Student: The target is a restriction endonuclease from Megamonas: MKTYIECKYWNSNKTIGREEIQKLAGAAMMDGVKNAIFITTSTYNENAFETARALNKNGFNINLWTTKDLLAFINK

The starting nanobody is: QVQLQESGGGLVQAGGSLRLSCAASGSISSNFILGWYRQAPGKQRELVAVIIGGLTLYADSVKGRFTISRDNAKNTVYLQMDSLRPEDTAVYYCNAKNVGDPSRDYWGQGTQVTVSS

Predicted complex (target, then binder):
């Protein structure tokens, strides 16, 4: 199954929360995408992670990455 | 299959500029992390810059001097190198890594950049 990447760049002082994850998941669903990696240059709060986990219990495969996760991936 | 070919390397005086190009053949999608790496004699290959979607990252040693960019119509990745220093001397490699298939990296053959003092 293909993995689609949604790259989002946010202002450096803005933490990504539940509402942004819900918006991105909705857009992904409209495109028929269930497997996604969202990448931000900022951070996620716990509500964003909780939202991703809830979506993942319901047939999605959503991964929330910061730039640290991106760097870990490319250094493998 | 993806094949990568670098160009634009050469000899340049310190303080000068070079623009490296990496032409890709084959399918490159938004799932690919595209990047430039470099390897100086006797050192490990190191990350210089990556681009995925609209997100870019740079090694601290090149921030503010180097710029990675992508032209999707030409299937080409660029590295603009300004304010070059002798320590930037290295072979520069283009890399494409598919996030959906992390076991497959694609590397170019490399292009030599030599910065004289």
């Amino acid at each position: 199954m293909k993995t689609y990447i949604e790259c989002k760049y946010w202002n450096s002082n803005k933490t990504i929360g539940r509402e942004e994850i819900q918006k991105l998941a909705g857009a992904a669903m409209m495109d028929g995408v269930k497997n996604a990696i969202f990448i931000t240059t900022s951070t996620y709060n716990e509500n964003a992670f909780e939202t991703a986990r809830a979506l993942n219990k319901n047939g999605f495969n959503i991964n929330l990455w910061t730039t640290k996760d991106l760097l870990a991936f490319i250094n493998k | 299959q993806v094949q990568l070919q670098e160009s634009g390397g050469g000899l340049v005086q310190a303080g000068g500029s070079l623009r490296l190009s990496c032409a890709a053949s084959g399918s490159i999608s938004s799932n690919f992390i595209l990047g430039w790496y470099r390897q100086a004699p006797g050192k490990q290959r190191e990350l210089v810059a990556v681009i995925i979607g609209g997100l870019t990252l740079y090694a601290d040693s090149v921030k503010g001097r180097f710029t990675i960019s992508r032209d999707n119509a030409k299937n080409t990745v660029y590295l603009q190198m300004d304010s070059l220093r002798p320590e930037d001397t290295a072979v520069y490699y283009c890399n494409a890594k598919n996030v959906g298939d992390p076991s497959r990296d694609y590397w170019g053959q490399g292009t030599q950049v030599t910065v004289s003092s």

Tutor: Every structure and outcome here is a computer prediction, not a measurement.

Student: Numbering sequentially along the nanobody, CDR2's Leu57 packs against target Thr67, Leu70 and Leu71. Does Leu57 to Arg help, hurt or do neither?

Tutor: It hurts predicted binding badly, so the starting design remains our template. No reliable pose emerges, probably because a long, charged side chain suits that greasy helix poorly.

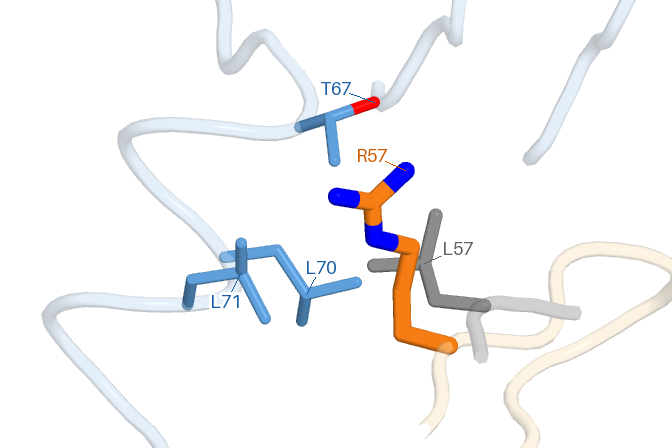
Leu57 to Arg near target Thr67, Leu70 and Leu71, with the old side chain gray, the new orange and the target blue. Only one of the repeated predictions is pictured each time, with dashes for its possible hydrogen bonds; the description keeps to bonds found in a majority of the models.

Student: CDR1's Ile33 rests on target Leu70, Phe73 and Ile74. How would you characterise Ile33 to Tyr?

Tutor: Strongly unfavourable in the prediction. The model cannot place this mutant confidently; the ring may be too bulky here.

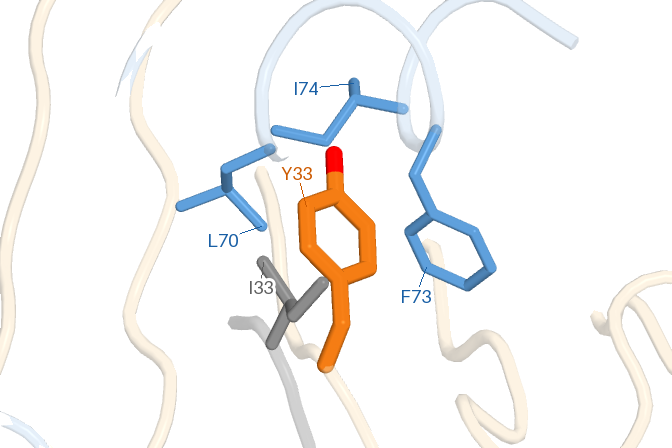
Ile33 to Tyr, with target Leu70, Phe73 and Ile74.

Student: CDR3's Asn98 only grazes target Phe73. Suppose I claim Asn98 to Leu beats the template.

Tutor: Disagree; predicted binding is about equal. Leucine also stays peripheral, while the binder's Val99 gains target Trp65 and, like Lys97, loses Phe73.

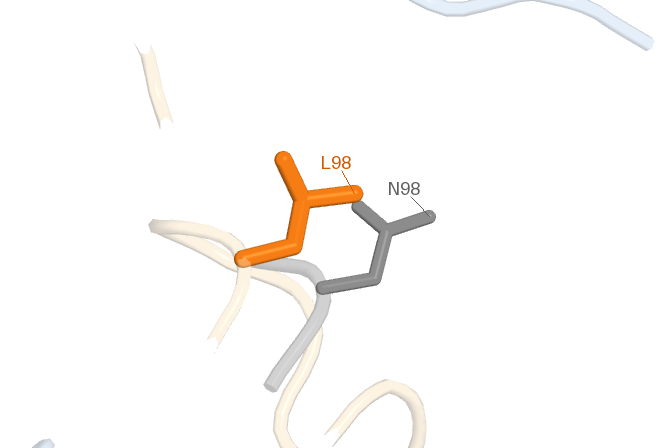
Asn98 to Leu, with no target residue close enough to draw.

Student: CDR1's Ser30 hardly reaches target Ile5. How do you rate Ser30 to Leu?

Tutor: Neutral, by prediction. Leucine gets no real purchase either, so its greasiness probably goes unused.

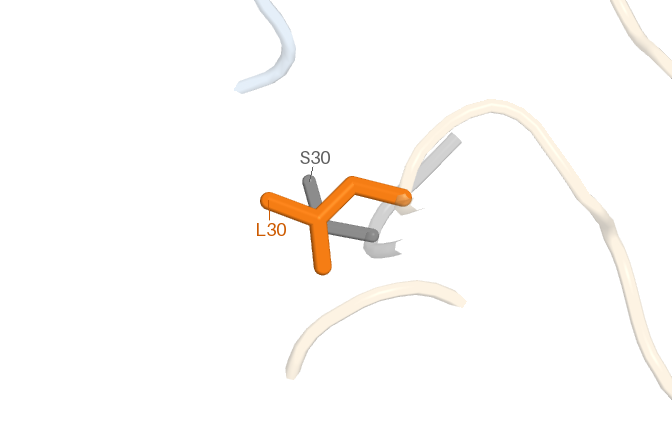
Ser30 to Leu, with no target residue near enough to show.

Student: What is the effect of Leu57 to Phe, at the contact with target Thr67, Leu70 and Leu71?

Tutor: Unfavourable: modelled binding suffers. The ring keeps Thr67 and Leu70 but loses Leu71, although framework Tyr37 gains a hydrogen bond to target Ile74's backbone. Shape seems to matter as well as hydrophobicity.

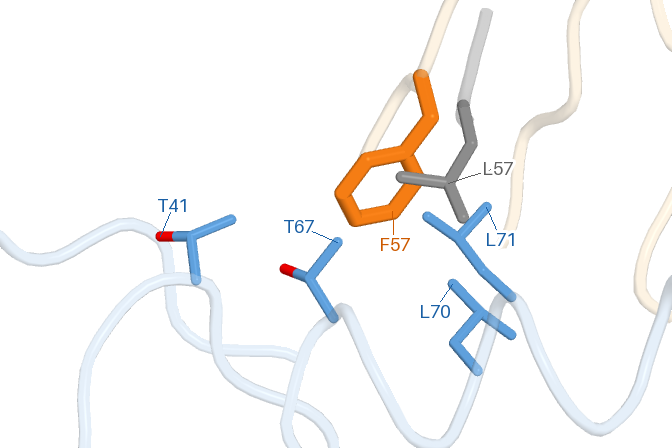
Leu57 to Phe, with target Thr41, Thr67, Leu70 and Leu71.

Student: CDR3's Gly100 skims target Thr3. Would you agree that Gly100 to Glu binds better?

Tutor: Agree, as predicted, and it becomes the template. Glutamate packs against target Lys2 and Thr3 and hydrogen-bonds to Thr3's side chain and backbone. The binder's Asn31 also gains Thr3, while Val50 loses target Ile74. The new polar bonds likely anchor the loop.

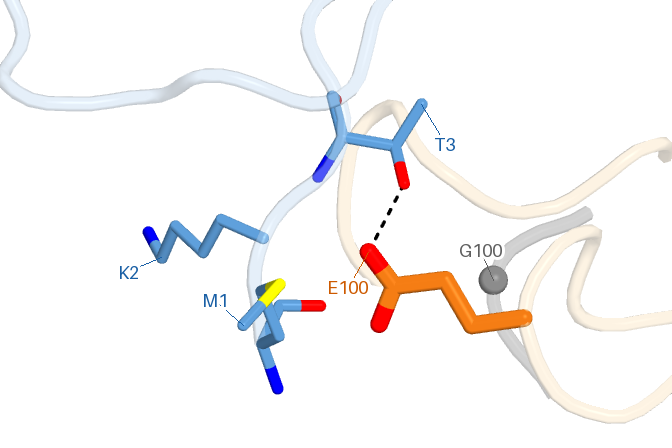
Gly100 to Glu, with target Met1, Lys2 and Thr3.

Student: Ser30 still just brushes target Ile5. Does Ser30 to His help or hurt?

Tutor: Neither, in the model. Histidine only skirts target Thr3 and Ile5, apparently too distant to matter.

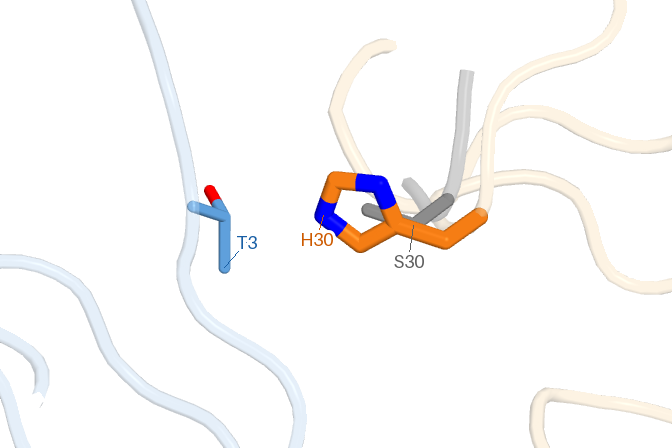
Ser30 to His, with target Thr3.

Student: CDR3's Lys97 lies against target Phe73 and Ile74. Characterise Lys97 to Met.

Tutor: Neutral: predicted binding is essentially unaltered. Methionine keeps those contacts, suggesting that the long nonpolar stem matters more than the charge.

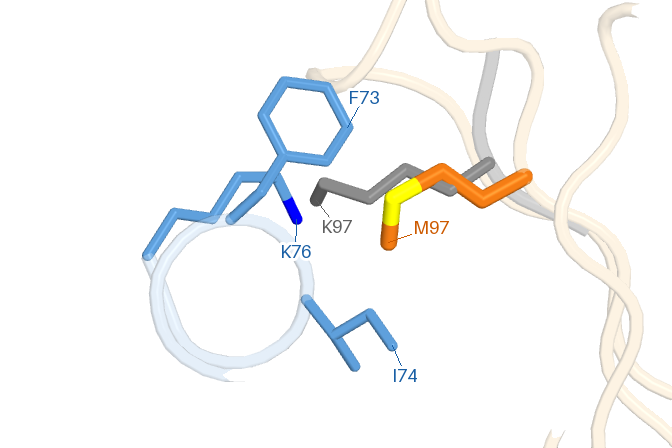
Lys97 to Met, with target Phe73, Ile74 and Lys76.

Student: Ser30 is marginal to target Ile5, and CDR3's Val99 packs against target Ile5, Ile37 and Phe73. I claim Ser30 to Val with Val99 to Ile is better.

Tutor: Disagree; the prediction is about level. Val30 has no lasting contact. Ile99 adds target Trp65, but the binder's Asn31 loses target Thr3, so the effects may offset.

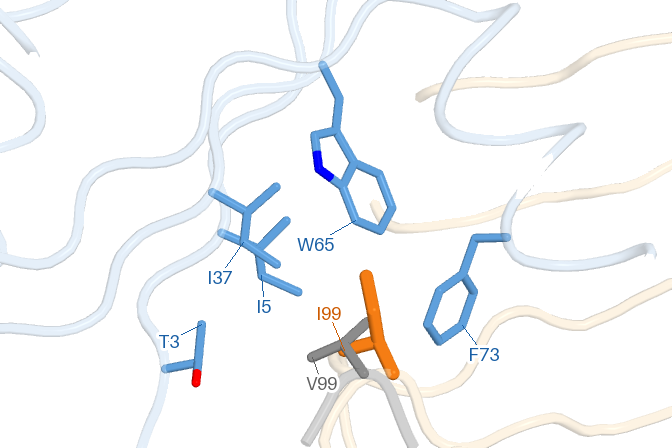
Val99 to Ile, with target Thr3, Ile5, Ile37, Trp65 and Phe73.

Student: In CDR2, Gly53 grazes target Cys7, and Leu55 meets target Cys7, Ile39 and Thr41. Rate Gly53 to Arg with Leu55 to Asn.

Tutor: The pair helps predicted binding and gives the new template. Arg53 packs against target Ile5 and Cys7 and hydrogen-bonds to Ile5's backbone. Asn55 touches target Cys7 and Trp10. The binder's Ile52 gains Trp10 and, like Ile33, leaves target Leu70. CDR2 may sit better along the target strand, but neither edit can be credited alone.

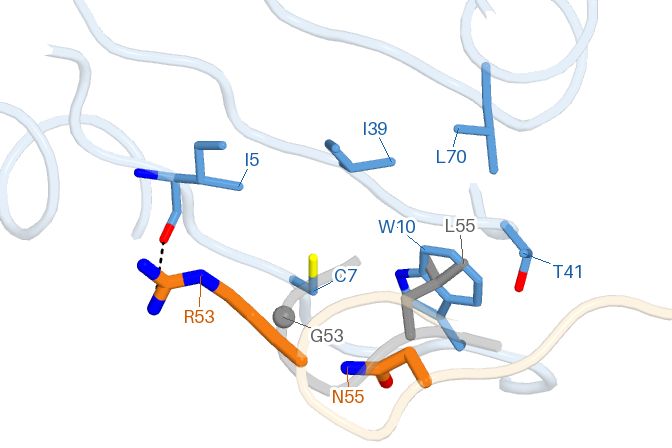
Gly53 to Arg and Leu55 to Asn, with target Ile5, Cys7, Trp10, Ile39, Thr41 and Leu70.

Student: CDR3's Pro102 leans on target Phe73. What does Pro102 to Phe do?

Tutor: It is unfavourable: computed binding drops. Phenylalanine still meets Phe73, so contacts don't explain it. Perhaps proline's rigidity shapes the loop.

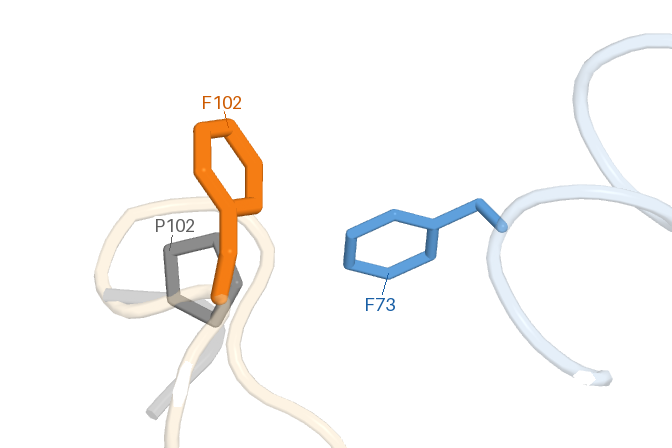
Pro102 to Phe, with target Phe73.

Student: Glu100 touches target Lys2 and Thr3, bonding to Thr3's backbone. Glu100 to Asp binds better: agree or disagree?

Tutor: Disagree; they are predicted to be about equal. Aspartate packs against target Met1 and Lys2 and hydrogen-bonds to Thr3's backbone and side chain. Either acid seems able to reach.

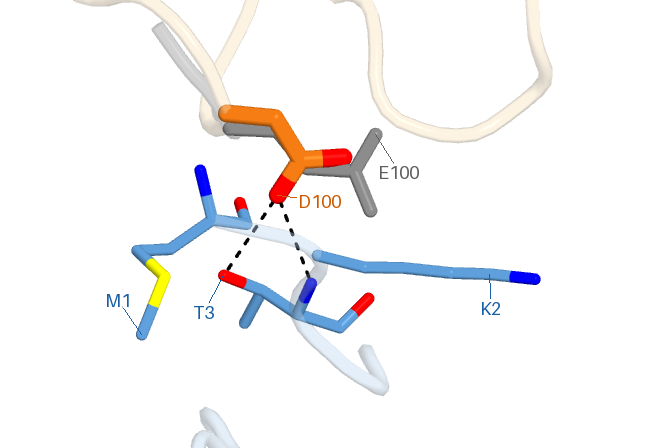
Glu100 to Asp, with target Met1, Lys2 and Thr3.

Student: Val99 now contacts target Ile5 and Phe73. How does Val99 to Leu rate?

Tutor: It helps in the prediction and is carried forward as the template. Leucine adds target Ile39 and Trp65, and the binder's Glu100 gains a backbone hydrogen bond with target Met1. Some contacts go, including those of Arg53 and Asn55 with target Cys7. Leucine probably reaches further into the hydrophobic patch than valine or isoleucine, which branch nearer the backbone.

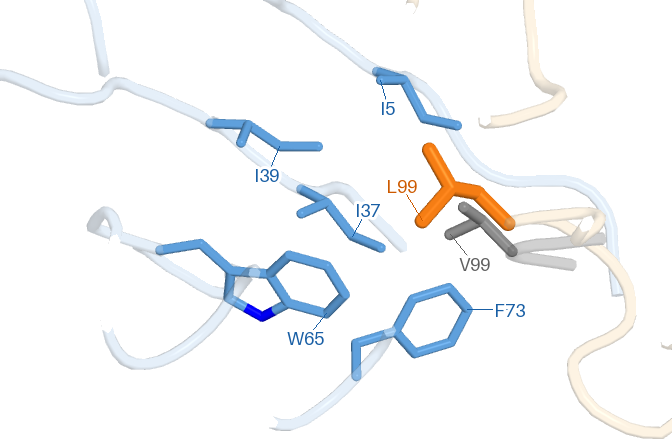
Val99 to Leu, with target Ile5, Ile37, Ile39, Trp65 and Phe73.

Student: Ile33 rests on target Phe73 and Ile74, while CDR2's Thr56 brushes target Trp10 and Asn11. Characterise Ile33 to Lys with Thr56 to Ser.

Tutor: Unfavourable: predicted binding weakens. Ser56's backbone hydrogen-bonds to target Asn11, but Lys33 loses Phe73, and the binder's Leu99 and Glu100 lose target Trp65 and the Met1 bond, respectively. Charge on a nonpolar surface is a plausible cause, though the edits aren't separated.

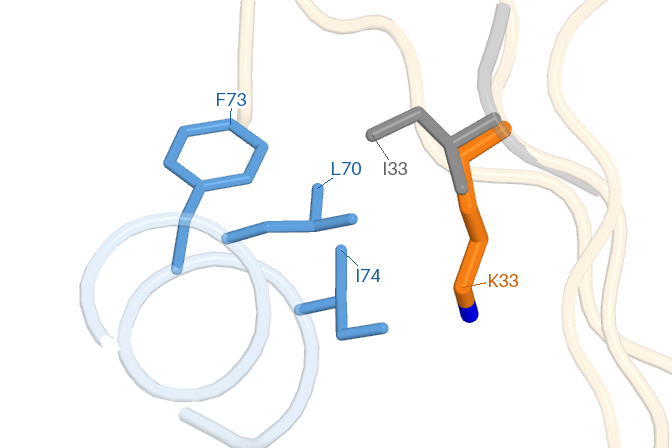
Ile33 to Lys, with target Leu70, Phe73 and Ile74.

Student: Ile33 has those same partners, and CDR2's Ile52 touches target Cys7 and Trp10. Say I claim Ile33 to Val with Ile52 to Trp improves on the template.

Tutor: Disagree; it is predicted to bind far worse. Val33 loses target Phe73, and Glu100's bond to target Met1 disappears, even as Trp52 adds target Ile5 and Ile39. Valine may be too short, tryptophan too large, or both.

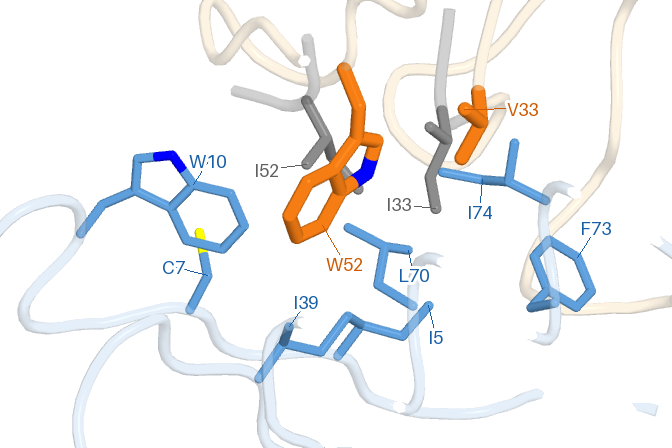
Ile33 to Val and Ile52 to Trp, with target Ile5, Cys7, Trp10, Ile39, Leu70, Phe73 and Ile74.

Student: Leu57 now packs only against target Leu71. Does Leu57 to Ile help, hurt or do neither?

Tutor: It hurts modelled binding. Isoleucine trades Leu71 for target Trp10 and Thr41, suggesting that its branching fits the helix less well.

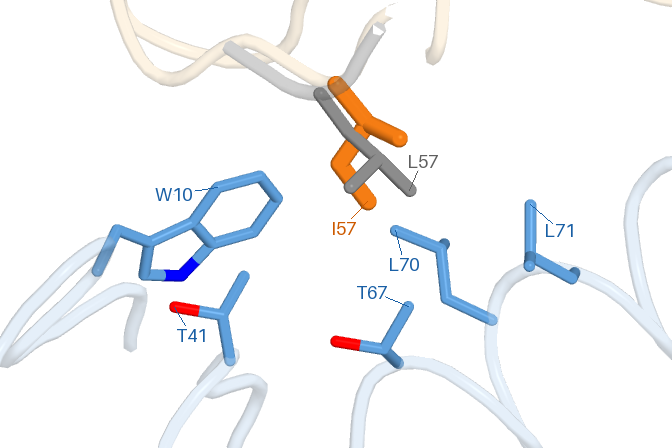
Leu57 to Ile, with target Trp10, Thr41, Thr67, Leu70 and Leu71.

Student: And the effect of Leu57 to Val, at that same contact with target Leu71?

Tutor: Unfavourable: predicted binding falls. Valine touches only target Trp10. Like phenylalanine and isoleucine, it misses Leu71, which may be the contact that counts.

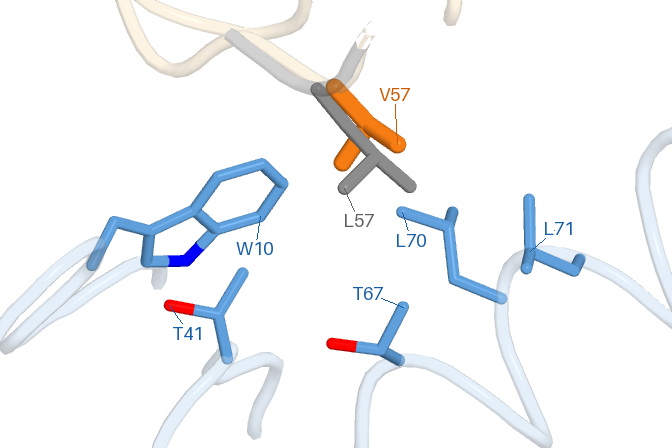
Leu57 to Val, with target Trp10, Thr41, Thr67, Leu70 and Leu71.

Student: Which design is best overall?

Tutor: The one carrying Gly53 to Arg, Leu55 to Asn, Val99 to Leu and Gly100 to Glu. It has a confidently modelled interface and is predicted to bind far better than the start: QVQLQESGGGLVQAGGSLRLSCAASGSISSNFILGWYRQAPGKQRELVAVIIRGNTLYADSVKGRFTISRDNAKNTVYLQMDSLRPEDTAVYYCNAKNLEDPSRDYWGQGTQVTVSS

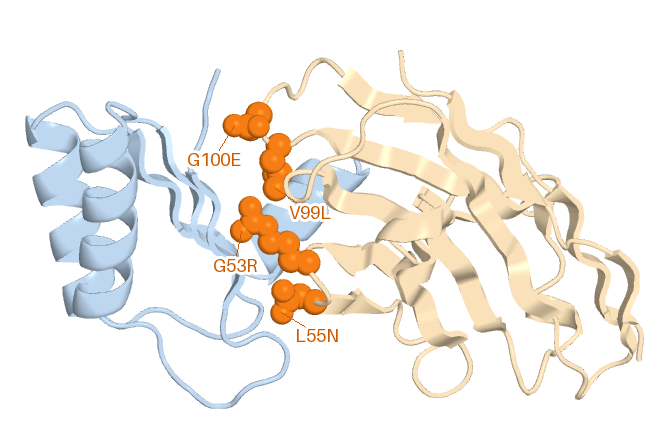
The final complex, with the target pale blue, the binder pale orange and the changed side chains as orange spheres.

Student: What does this target want from a binder?

Tutor: The predictions favour well-fitted aliphatic side chains on its hydrophobic face: binder Leu99 against target Ile5, Ile39, Trp65 and Phe73, binder Ile33 against target Phe73 and Ile74, and binder Leu57 against target Leu71. Pro102 and either lysine or methionine at binder position 97 also cover target Phe73.

Around that core, they favour hydrogen bonds to the target's exposed backbone: an acid at binder position 100 for target Thr3, and Arg53, assessed only alongside Asn55, for target Ile5.

They argue against replacing binder Leu57, tyrosine at 33 and phenylalanine at 102. Lysine or valine at 33 and tryptophan at 52 are suspect, though seen only in paired edits. The changes tried at the binder's peripheral positions 30 and 98 offer no predicted gain.